Fitting a minibinder to an actinomycete ferredoxin

The surface this binder covers is a stretch of loops on a ferredoxin from Actinomycetes, bordered by short helices and strands, where acidic side chains mix with valines, prolines and cysteines. The binder, 67 residues long, lays two helices across it. Every structure and outcome here is computed, and none is measured.

Target: MTYVIAEPCIDVLDRACVEECPVDCIYEGGRALYIHPDECVDCGACEPVCPVEAIFYEDDLPERWSVFTDDNARFFAEPLPGAAAPLGSPGGAAKVGRLAVDTPLVAGHPRPTTLTGEGT

Starting binder: RIPREMIERYRDYLEFIPFIVREARYIRREAKGDNRELKKFRREHRDEFREAREIYREFRRELRRLR

Here is the predicted structure of the unmutated complex.
Amino acid sequence: MTYVIAEPCIDVLDRACVEECPVDCIYEGGRALYIHPDECVDCGACEPVCPVEAIFYEDDLPERWSVFTDDNARFFAEPLPGAAAPLGSPGGAAKVGRLAVDTPLVAGHPRPTTLTGEGT
Amino acid sequence: RIPREMIERYRDYLEFIPFIVREARYIRREAKGDNRELKKFRREHRDEFREAREIYREFRRELRRLR
């Protein structure tokens, strides 16, 4: 089991959790952050620092967000838009930087303040 | 007001976190992209991590009750 970043992170990307992760397993896409399930060591240091409380241990993840367990994993296990191969396990987010792409689930998520087409 | 005993238990949790962070950073640096040592570290501390999560949940619940 692992920690999971859920829906509240979408379009927020505070990144305090990135600073706290001792194994650097929290990766930045375009609209959200993603925890690598095989690099995570379950230490929990990331959870208290998230200002929107988006991070949960898998067993504590609210059912309405249960899809984010697989979605965080999919970011690494399946090719992202524009990539020929899955990201896999780079061994740290600093090695790859911001990837500026998202899983289909996150990319399809409605923007909370932009129904009129204005960006933030 | 948060009871003094609960503050003391939460303080023990907070002292645990820096120790774990330091050890995890060392293992990441030595693993060089091989996740076997990270998985071993996670497995070796499974019960400690579970206890830490329970302490954090209880403390957070009490903070919300008192707000």

Each step alters the running best, which at first is this starting design.

Binder N35, in the second helix, hydrogen-bonds to target S89. N35->G would impair recognition of the target: true? True, predicted recognition is badly impaired, and no reliable pose emerges. Glycine offers no side chain and may also loosen the helix.

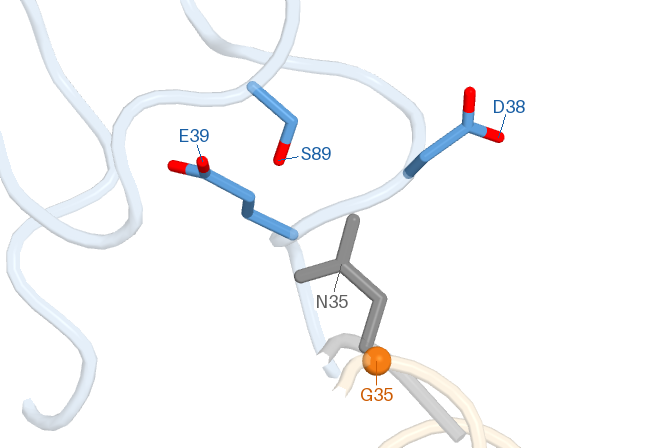
N35->G near target D38, E39 and S89, with the old side chain gray, the new one orange and target residues blue. Each close-up shows one of several predicted models, with close polar atoms joined by dashes; the discussion ignores those that don't recur across predictions.

Binder F49, in the same helix, rests against target D42 and C43. If we swap in F49->Y, does the binder hold on any differently? Yes, it is predicted to lose much of its hold, and its placement becomes uncertain. There may be no room for the added hydroxyl.

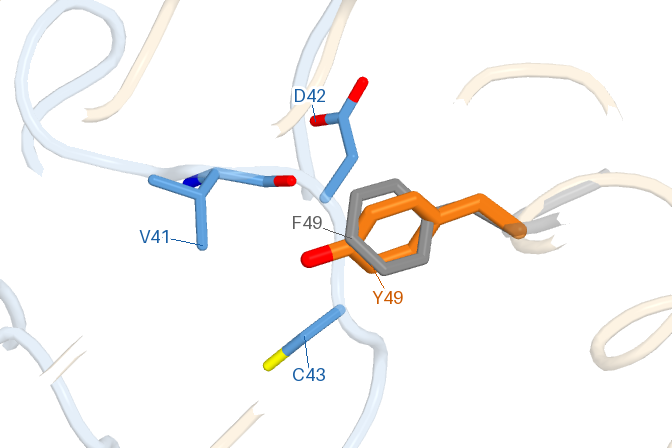
F49->Y, overlaid on the earlier pose, near target V41, D42 and C43.

Binder R28, in the first helix, lies against target V23 and forms a salt bridge with D24. Is R28->L a good or bad idea for binding? A bad one: predicted binding drops sharply, with no settled pose. Leucine probably lacks the reach and charge this spot favors.

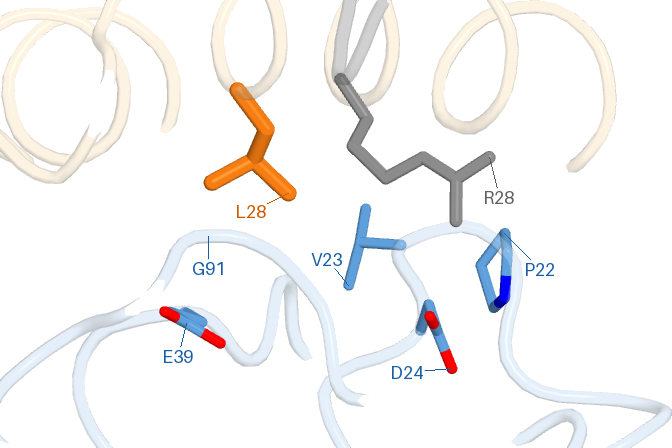
R28->L near target V23, D24 and G91.

Is N35->M + F49->N, which replaces the binder's partners for target S89 and for D42 and C43, predicted to bind more strongly? Yes, it appears to, and it becomes the running best. M35 lies against target E39, and N49 against D42. Binder I17 now reaches target A45 and binder R42 hydrogen-bonds to target T2, though binder K39 loses its salt bridge with target D38. Methionine suits a helix and asparagine may relieve crowding, but neither can be credited alone.

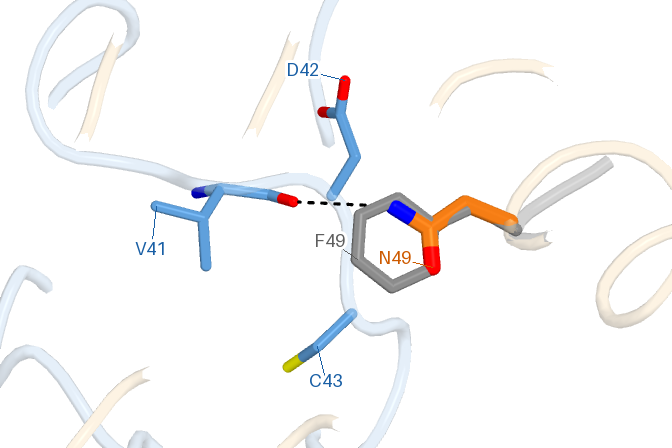
F49->N near target V41, D42 and C43.

Binder A52, in the second helix, has no lasting contact with the target. A52->M would impair recognition: true? Not true; predicted recognition improves, and M52 joins the running best. It makes no lasting contact either, so the interface does not explain the gain. It might steady the binder's own fold.

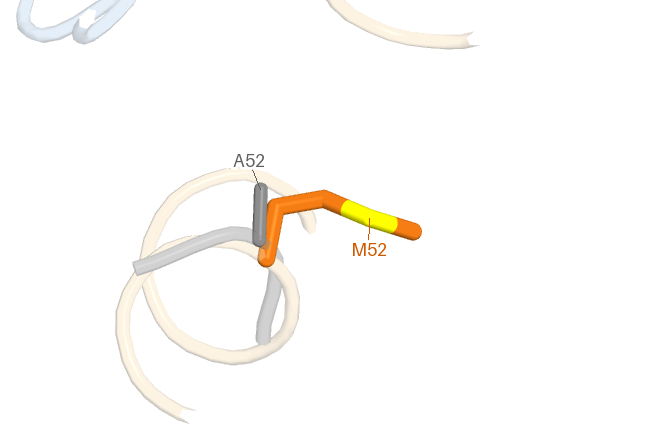
A52->M, with no target residue close enough to draw.

Binder I17 touches target A45. Binder R42 hydrogen-bonds to target T2 and the backbone of M1, P37 and C40, lies along V41, and pairs with the charge of D42. Does I17->M + R42->M change the binder's hold? Yes, the modelled hold is far weaker. M17 touches target G44 and A45, while M42 merely leans on V41 and C43. Losing arginine's polar network is the likely cause, though the pair leaves that unproven.

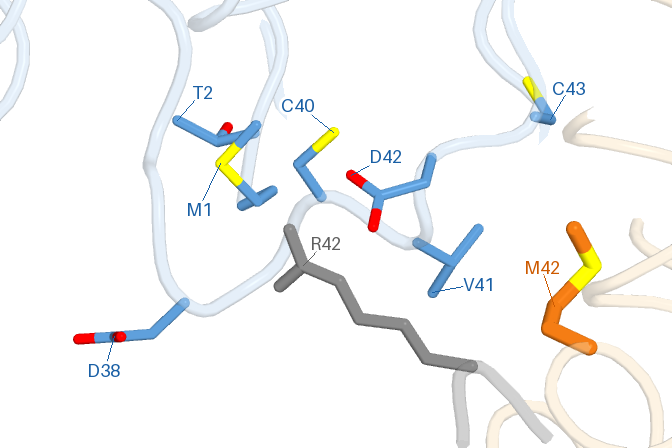
R42->M near target M1, T2, C40, V41 and D42.

What about R42->K + R53->K, which alters that same network and a binder arginine lying on target Y3 and Y57: good idea or bad? Bad; expected binding falls steeply, and no dependable pose is found. Both charges survive, which suggests that arginine's flat, hydrogen-bonding tip matters at one or both sites.

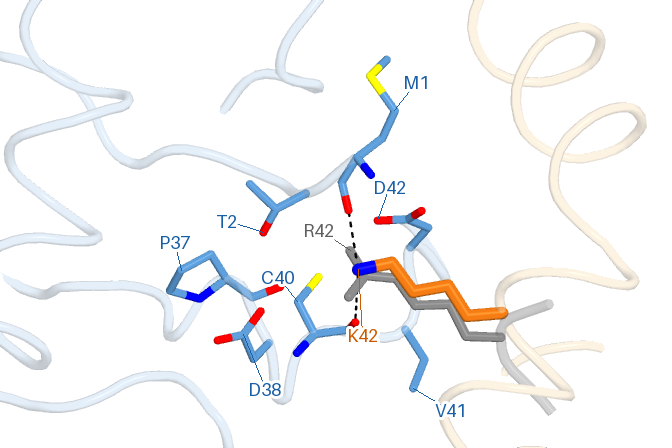
R42->K near target M1, T2, P37, C40 and D42.

Binder R60 began with a salt bridge to target E47 but has no steady partner in the running best. Is R60->K predicted to bind more strongly? No, it appears comparable, and R60 stays. The lysine only grazes target E53, so this position seems to contribute little.

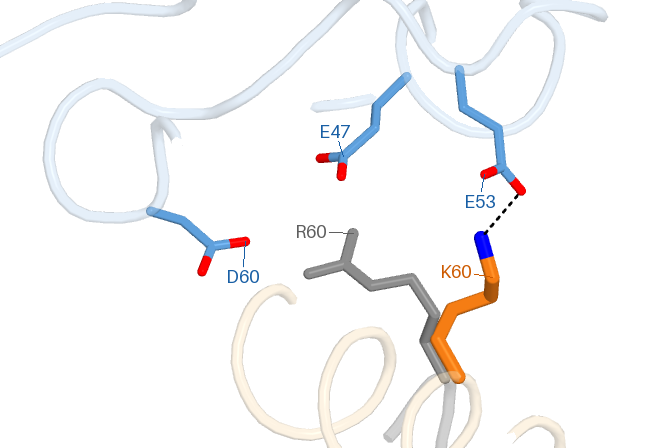
R60->K near target E47, E53 and D60.

Binder A24, in the first helix, sits against target P22. A24->V would impair recognition: true? True, and the predicted loss is large. Valine touches target V41 as well as P22, but binder L38 and F41 both lose V41, and L38 also leaves target V23. The extra bulk seems to displace better packing.

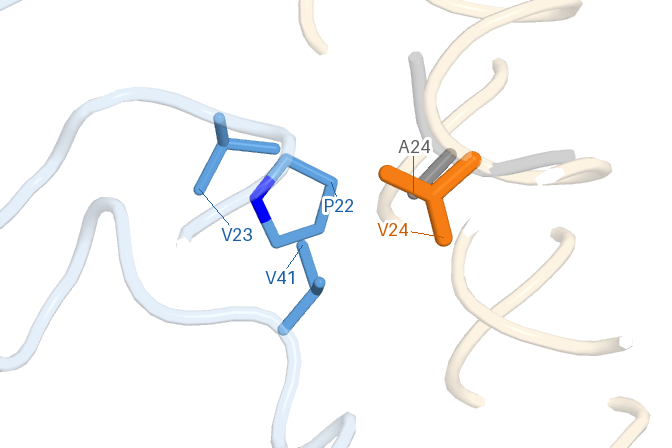
A24->V near target P22, V23 and V41.

In the running best, binder R28 touches target V23 and hydrogen-bonds to the backbone of G91. With R28->Y, does the binder hold on any differently? Yes, its computed hold is much poorer, with no trustworthy pose. A rigid ring probably cannot stand in for a flexible, charged chain.

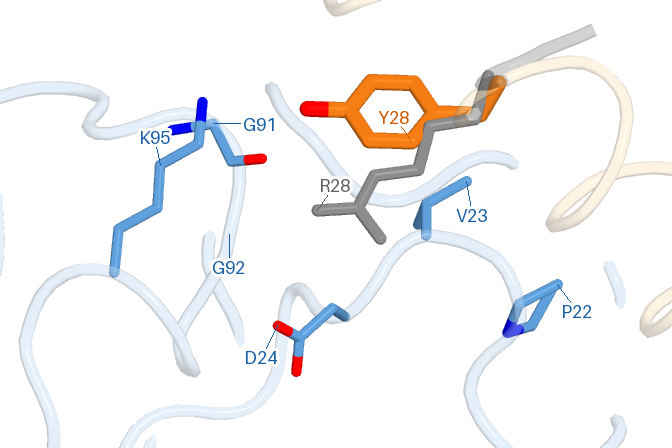
R28->Y, overlaid on the earlier pose, near target V23, D24 and G91.

Binder I20 contacts target C43, and binder R57 forms salt bridges with target D59 and D60. Is I20->M + R57->K a good idea? No, predicted binding drops a long way. M20 keeps C43, but K57 pairs only with D60. Binder R50 and R53 pick up target D59, while binder F41 loses target V41 and R53 loses target Y3. Either substitution could be responsible.

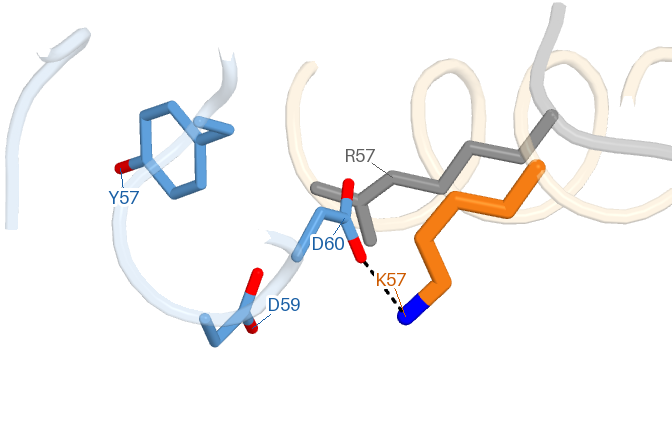
R57->K near target Y57, D59 and D60.

Is R53->N, replacing the binder arginine that rests on target Y3 and Y57, predicted to bind more strongly? No, it appears far weaker, and the pose is left unresolved. Asparagine is probably too short to lie across those rings.

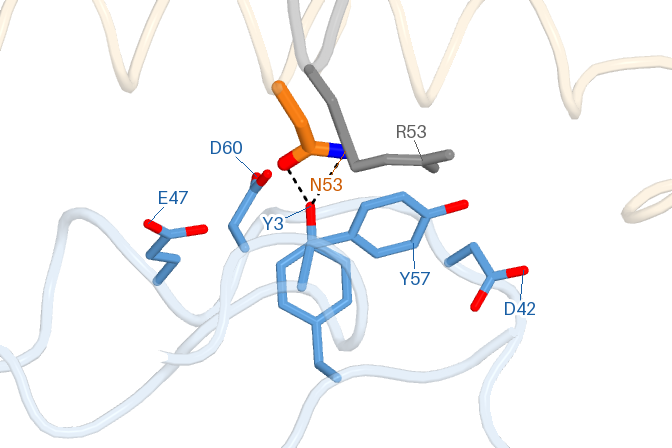
R53->N near target Y3 and Y57.

Binder I20 touches target C43, whereas binder R46 has no regular partner. I20->M + R46->A would impair recognition: true? True, predicted recognition is impaired, though less severely. M20 still meets C43 and A46 makes no steady contact, but binder F41 again loses target V41. That recurring loss hints that M20 disturbs nearby packing, although it is never tested alone.

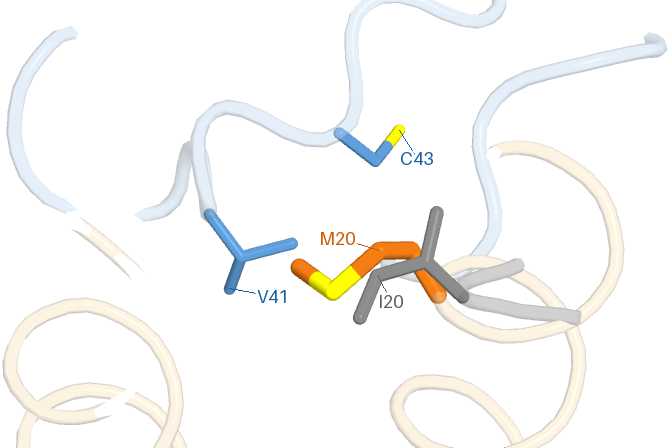
I20->M near target V41 and C43.

If we swap in I17->M + A24->L, where the binder meets target A45 and P22, does its hold change? Yes, it is predicted to weaken greatly. M17 adds target G44, and L24 spreads onto V41 and C43. Binder I20 loses C43, and binder L38 and F41 lose V41. As with valine, bulk at position 24 seems to crowd out its neighbors, though M17 may contribute.

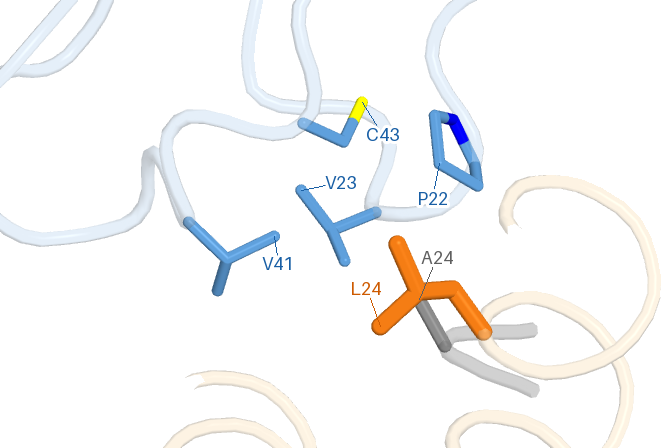
A24->L near target P22, V23, V41 and C43.

Binder Y13 brushes target G44 and P48, and binder R28 meets target V23 and G91. Is Y13->H + R28->E a good or bad idea? Bad; modelled binding falls heavily, with no convincing pose. Glutamate near target D24 may be repelled, which fits the other losses at position 28, but the histidine's share is unknown.

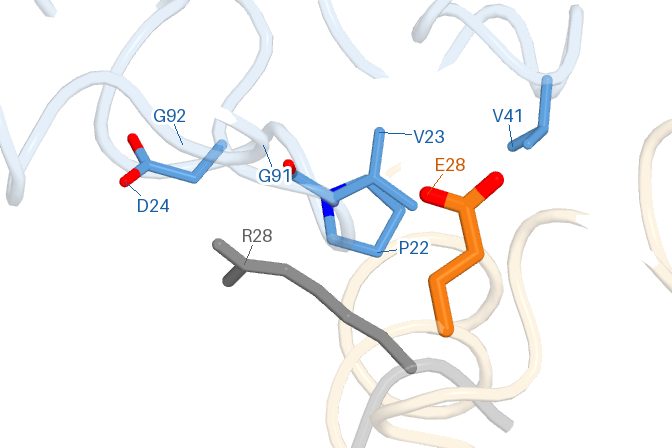
R28->E, overlaid on the earlier pose, near target V23, D24 and G91.

Is R57->K by itself, at the binder's salt bridges to target D59 and D60, predicted to bind more strongly? No, it appears much weaker. Lysine keeps only D60, and binder R42 loses its hydrogen bond to target T2. Arginine's broad tip seems better at spanning both aspartates, and this substitution could suffice to explain the earlier loss with I20->M + R57->K.

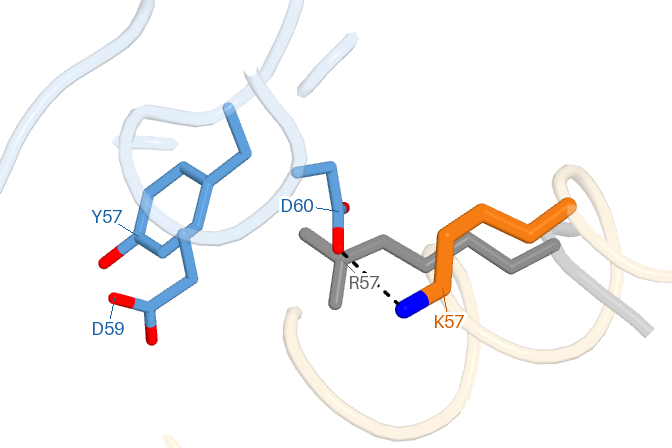
R57->K near target Y57, D59 and D60.

The best design overall carries N35->M + F49->N + A52->M. It is predicted to bind far better than the start, with a confidently modelled interface.

Final binder: RIPREMIERYRDYLEFIPFIVREARYIRREAKGDMRELKKFRREHRDENREMREIYREFRRELRRLR

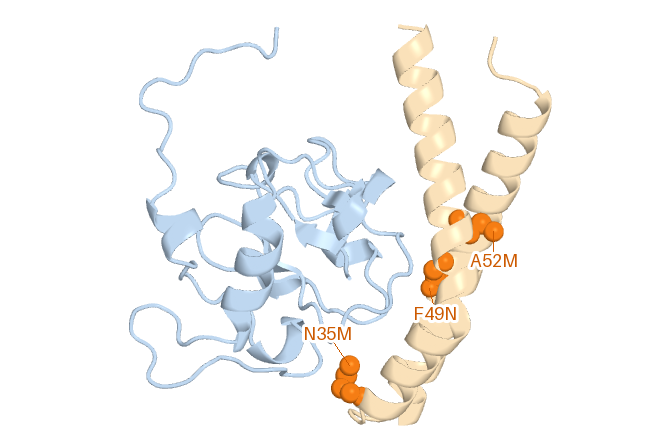
The final complex, with the target pale blue, the binder pale orange and side chains that differ from the start as orange spheres.

The predictions favor arginine at four binder positions: 28 by target V23 and G91, 42 among the backbone groups near target T2 and D42, 53 across target Y3 and Y57, and 57 between target D59 and D60. Charge alone does not seem enough, as lysine at 57 shows, though 42 is only ever changed alongside another position.

They also favor a snug nonpolar patch around target P22, V23, V41 and C43, with a small alanine at binder position 24 and I20, V21, L38 and F41 left in place. Binder I17 on target A45 and Y56 on target E47 and P48 extend the interface. Methionine at 35 with asparagine at 49 is favored as a pair, as is methionine at 52 away from the target, while 60 accepts arginine or lysine. The changes to avoid are glycine at 35, tyrosine at 49, extra bulk at 24 and replacement of those four arginines.